# Nanobody design against a bacterial corrinoid adenosyltransferase

Target, corrinoid adenosyltransferase: MRLVKVYTKTGDKGTTGLADGSRVSKDDLRLESYGTIDELNSIIGICRQNINTIPAKEQKLLDSWLIAIQNDLFNLGSDLATPLSARWDNMITISEIDVKQLEKIIDYCQNQLPPLHEFVLPGGTLLNSYLHLARTVCRRAERLTVTLSKEKEINLNIIPFINRLSDLLFILSRWVQIIINKNEVTWNKNRGVRELNNISD

Starting nanobody, numbered sequentially along the chain: QVQLQESGGGLVQPGGSLRLSCAASGFTSRIEEMRWYRQAPGEEREFVAFIILSIDLTNYADSVKGRFTISRDNGKNTLYLQMNSLKPEDTAVYFCVAYDSNQKRSWGQGTQVTVSS

All structures and binding effects here were computed, so they are plausible estimates and not measurements.

## Around target E96, I159 and K150

The R30I+S101I candidate was built from the starting design, the first incumbent, and was predicted to be a far weaker binder. Binder R30 in CDR1 had formed a salt bridge with target E96, while S101 in CDR3 had no consistent contact. The candidate could not be placed reliably on the target. Losing the charge pair may have hurt, but the two mutations could not be judged separately.

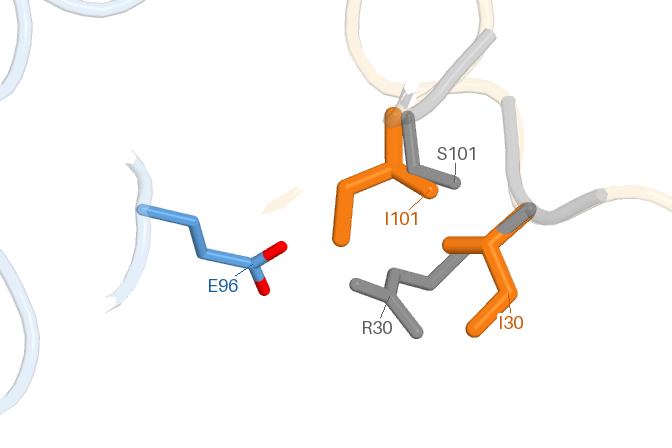
R30I+S101I laid onto the earlier pose near target E96, with old side chains in gray, new ones in orange and target residues in blue. Here and below, any dashes link polar atoms that lie close in one sampled model; a bond that most other predictions lack is treated as absent in the text.

Bearing I52V, the nanobody was predicted to bind much less strongly. I52 in CDR2 had rested against target I159, and the valine version found no dependable binding position. Valine is just one carbon smaller, which suggested that this hydrophobic contact needed the full reach of isoleucine.

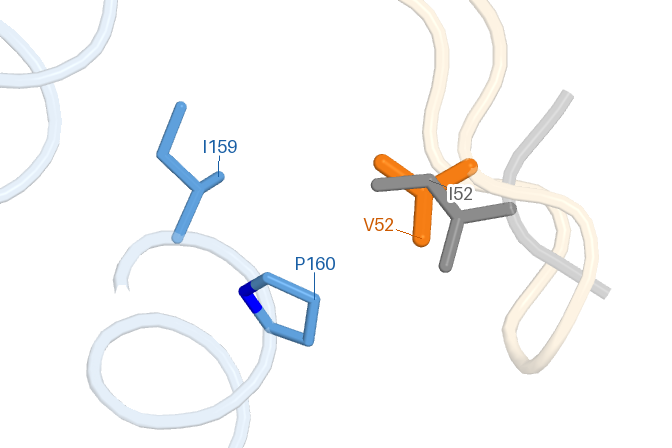
I52V with target I159 and P160.

For N59R, binding was expected to be far weaker than the incumbent's. N59 in CDR2 had lain against target V146 and K150 and hydrogen-bonded to the lysine. With arginine, the modelled complex became uncertain. A long, positive side chain was probably a poor replacement for a compact, neutral one beside K150.

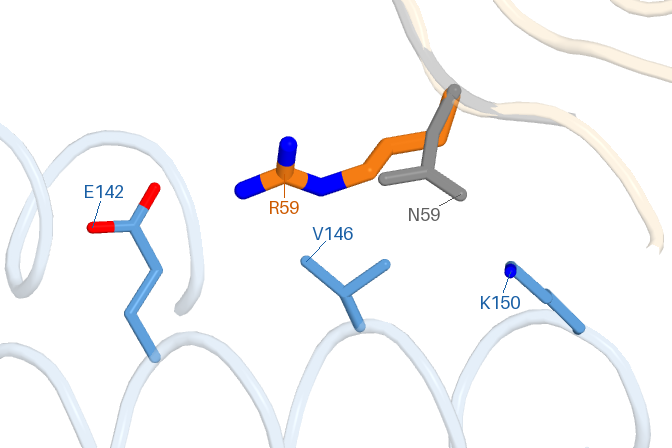
N59R laid onto the earlier pose, with target E142, V146 and K150.

R30G had a strongly negative predicted outlook. Glycine removed the side chain that had paired with target E96, and no trustworthy pose emerged. Both replacements of R30 had given up its charge, and this one did so with no second mutation, supporting a role for the salt bridge at this stage. Added loop flexibility may also have mattered.

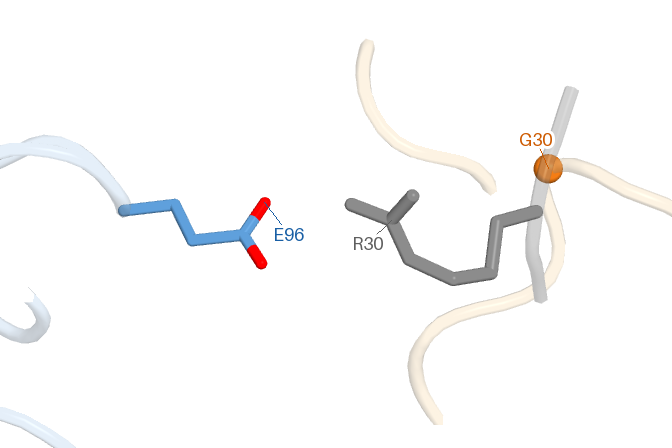
R30G with target E96.

## CDR3 at target L156

If tested, Y99I would be expected to come out behind the incumbent. The ring of binder Y99 had leaned on L156 in a target loop. Isoleucine kept the hydrophobic character, yet the candidate's placement was doubtful, perhaps because a shorter, branched side chain could not stand in for a broad ring.

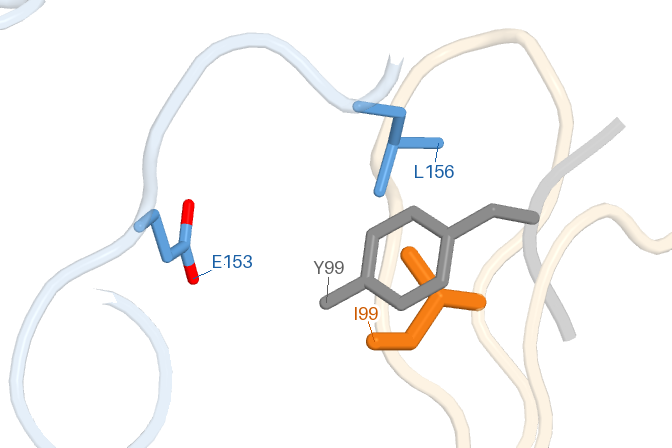
Y99I with target E153 and L156.

The Y99D candidate, built from the same incumbent, was predicted to be the weaker binder by a wide margin. It too lacked a reliable pose. Both mutations removed the ring that had met target L156, and aspartate also put a negative charge near that leucine and target E153, which may explain its larger penalty.

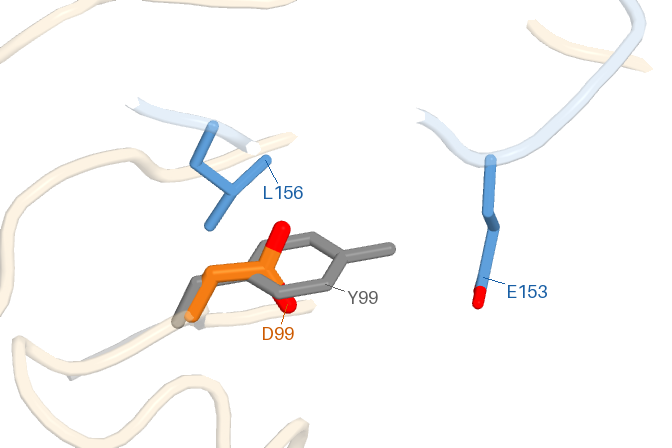
Y99D laid onto the earlier pose, with target E153 and L156.

## CDR2 and CDR1 along the target's helices

With L57M, the nanobody was predicted to bind more strongly. L57 in CDR2 had only grazed target E142 and I159, whereas methionine settled against both. Its longer, unbranched side chain apparently closed a gap that leucine had left. This candidate became the incumbent, and M57 was carried forward.

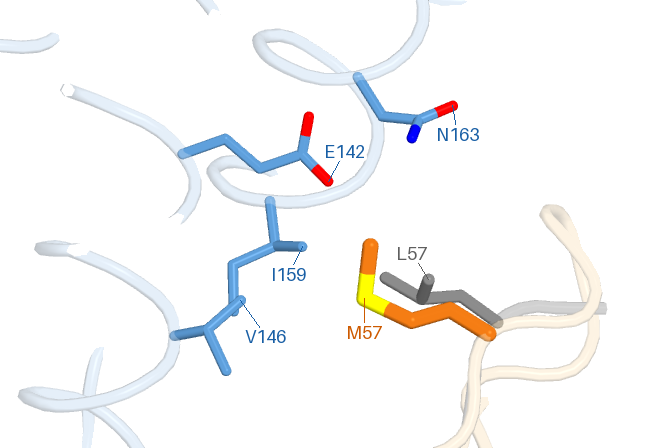
L57M with target E142, V146, I159 and N163.

For S54R, the expectation was binding far below that of the new incumbent. S54 in CDR2 had made glancing contact with target P160 and R164, and the arginine candidate had no well-defined position on the target. Crowding near the proline and repulsion from R164 were both plausible causes.

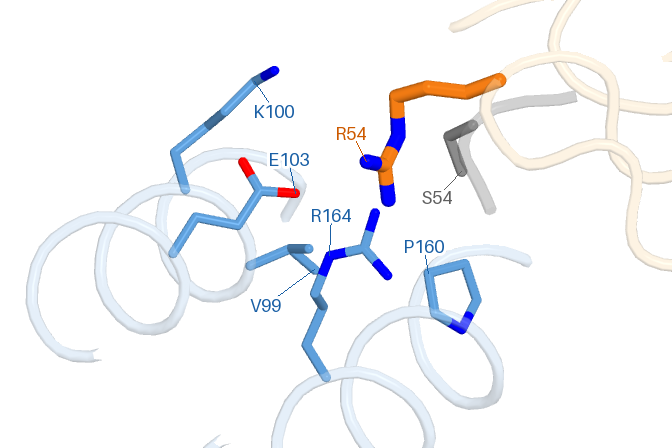
S54R laid onto the earlier pose, with target V99, K100, E103, P160 and R164.

The computed outlook for S29D was negative. Neither serine nor aspartate at this CDR1 position held a lasting contact with the target, but the neighbouring binder R30 lost its salt bridge to target E96. The added negative charge may have diverted the arginine or shifted the loop, showing how a residue outside the interface could still disturb it.

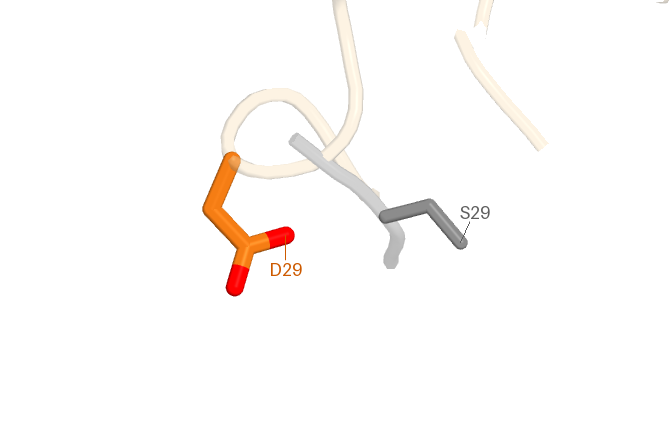
S29D with the old binder laid onto the new pose and no target residue close enough to be drawn.

I52V, now added to the incumbent carrying M57, was predicted to finish far behind it. This time a pose was obtained, in which V52 had lost isoleucine's contact with target I159 and merely brushed target P160. Methionine nearby evidently did not make up for the shorter side chain.

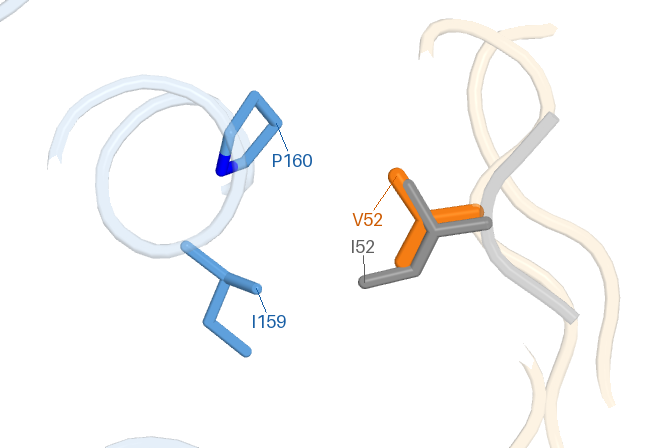
I52V with target I159 and P160.

## Target S149 and P160

The R35Q candidate was made from the incumbent and was modelled as a much weaker binder. R35 in CDR1 had donated a hydrogen bond to the backbone of target S149. Glutamine can donate hydrogen bonds too, but it is shorter and uncharged, and the candidate could not be positioned with any certainty.

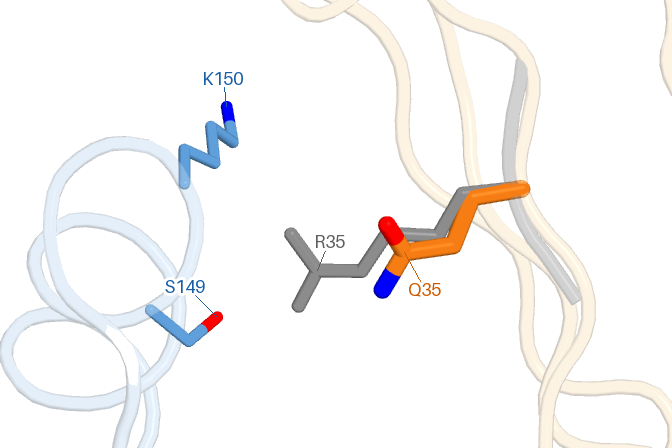
R35Q laid onto the earlier pose, with target S149 and K150.

Carrying R35S, the nanobody was also predicted to bind far less strongly, again without a credible pose. Serine has even less reach toward the backbone of target S149. Together, the two mutations suggested that polarity was not enough here and that arginine's length, its charge or both were needed.

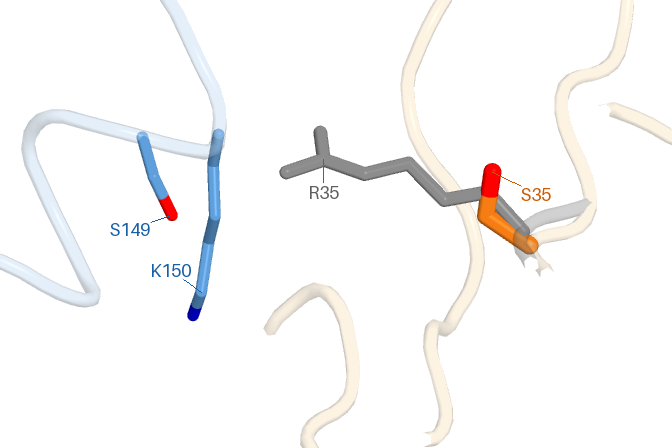
R35S laid onto the earlier pose, with target S149 and K150.

For I55F, binding was expected to fall well short of the incumbent's. I55 in CDR2 had nestled against target P160 and N163, and with phenylalanine the modelled arrangement was unreliable. The rigid ring was probably too bulky for this spot on the helix, even though it was similarly hydrophobic.

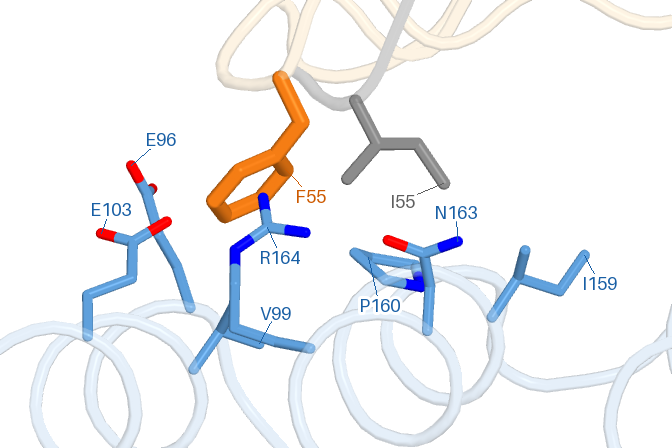
I55F with target E96, V99, E103, I159, P160, N163 and R164.

## Target E96 and the surrounding loops and helices

E32R+S101D had a positive predicted outlook. Binder E32 in CDR1 had sat close to the like charge of target E96. R32 turned that mismatch into a salt bridge and added a hydrogen bond to target N157. In CDR3, S101 had by now been lightly touching E96, and D101 brought a new negative charge near it. The contacts pointed to R32 as the likelier source of the gain, but neither mutation was tried alone. Both were carried forward in the new incumbent.

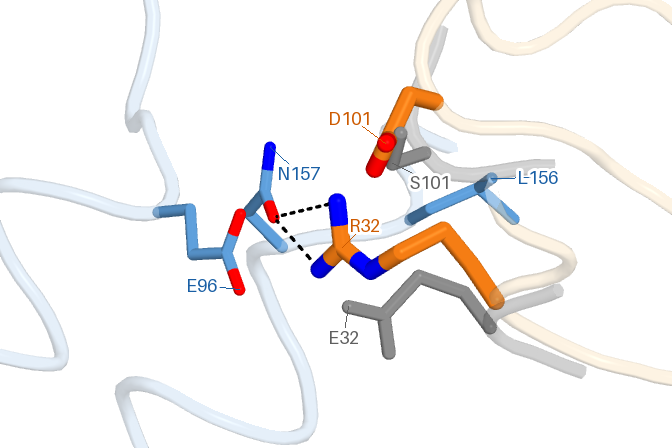
E32R+S101D with target E96, L156 and N157.

If tested, I52V+R105Y should, by prediction, land far behind the incumbent. Binder I52 had been in contact with target I159, and R105 in CDR3 had lain along target E153 and formed a salt bridge with it. The double mutant had no convincing pose. Tyrosine could not preserve the charge pair, but I52V had already been damaging alone, so the cost of R105Y remained unknown.

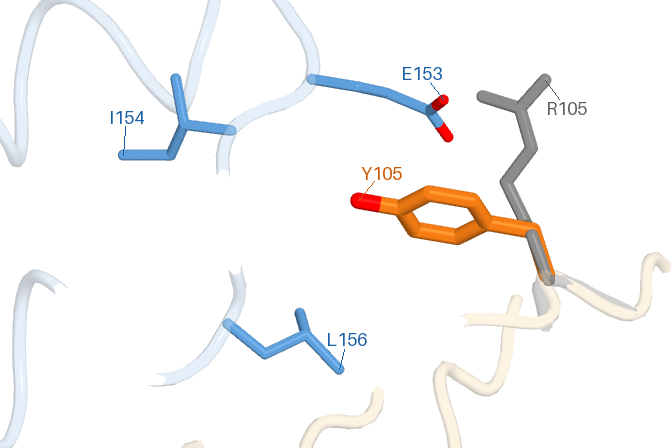
R105Y laid onto the earlier pose, with target E153, I154 and L156.

S54R was rebuilt on the incumbent carrying R32 and D101, and was again predicted to be a far weaker binder. In place of serine's faint contact with target P160 and R164, the arginine lay against target K100 and formed a salt bridge with target E103. These new contacts did not explain the loss. As before, a bulky, charged residue may have been hard to accommodate without upsetting the rest of the interface.

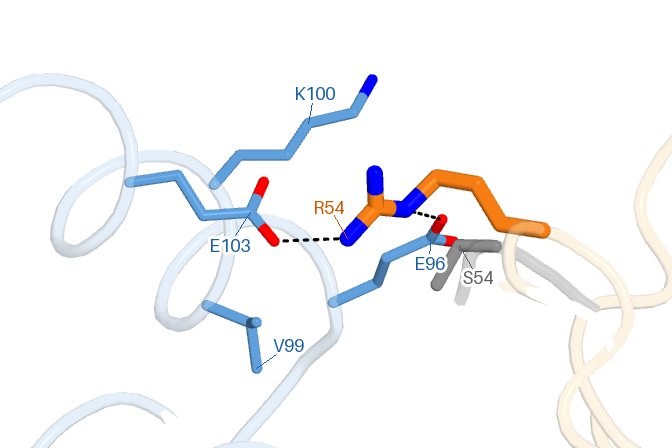
S54R with the old binder laid onto the new pose, showing target E96, V99, K100 and E103.

With D100L, the nanobody was predicted to bind more strongly. Aspartate and leucine at this CDR3 position both only skimmed target L156, and binder Y99 lost its contact with that residue, so the contacts did not account for the gain. Removing a negative charge next to D101, or changing the loop's shape, might have helped. This candidate became the incumbent.

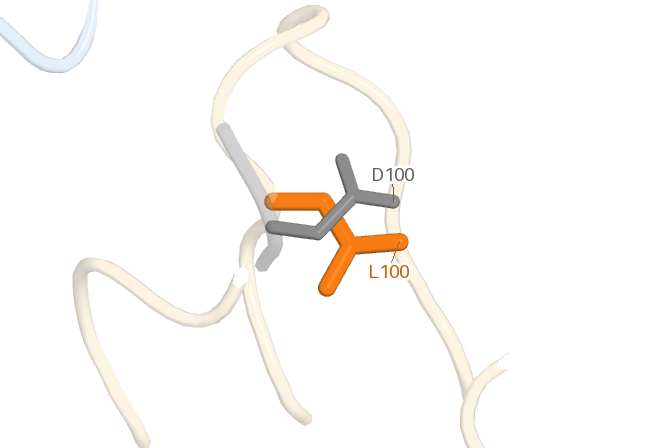
D100L, with no target residue close enough to be drawn.

## The resulting interface

The best design overall carried E32R+L57M+D100L+S101D. It was predicted to bind far better than the starting nanobody, and its interface was modelled with confidence.

Final nanobody: QVQLQESGGGLVQPGGSLRLSCAASGFTSRIREMRWYRQAPGEEREFVAFIILSIDMTNYADSVKGRFTISRDNGKNTLYLQMNSLKPEDTAVYFCVAYLDNQKRSWGQGTQVTVSS

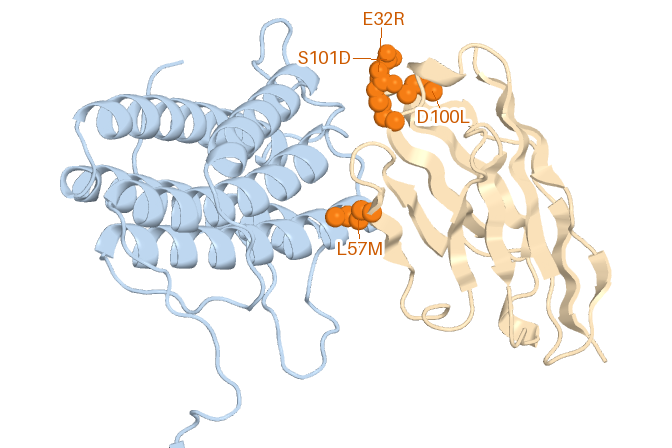
The whole final complex, with the target in pale blue, the binder in pale orange and side chains that differ from the start as orange spheres.

## What the target wants from a binder

The predictions favored closely fitted, non-aromatic hydrophobic side chains on the helical patch around target I159, P160 and N163. Binder I52 and M57 covered I159, and I55 met P160 and N163. Position 54, at the edge, did better with serine than with arginine.

Around target V146, S149 and K150, the models favored keeping the long reach of binder R35 to the S149 backbone and the compact, neutral N59 against V146 and K150. Binder F50 also covered V146, while framework F47 lay against K150 and the Y60 backbone hydrogen-bonded to it, though these positions were never varied.

The acidic target residues were paired with arginines, binder R32 with E96 and R105 with E153. R30 had served E96 earlier, although that bridge was absent from the final model. The target loop at N155 and L156 took hydrogen bonds and close contact from binder Q103, with R32 also resting on L156. Nearby, the predictions preferred tyrosine at binder position 99 and leucine at 100, for reasons the final contacts left unclear.

The changes to avoid, as predicted, were shortening binder I52 or R35, putting phenylalanine at 55, placing arginine at 54 or 59, and adding aspartate at 29 or 99. Removing R30 was also costly while it supplied the salt bridge to target E96.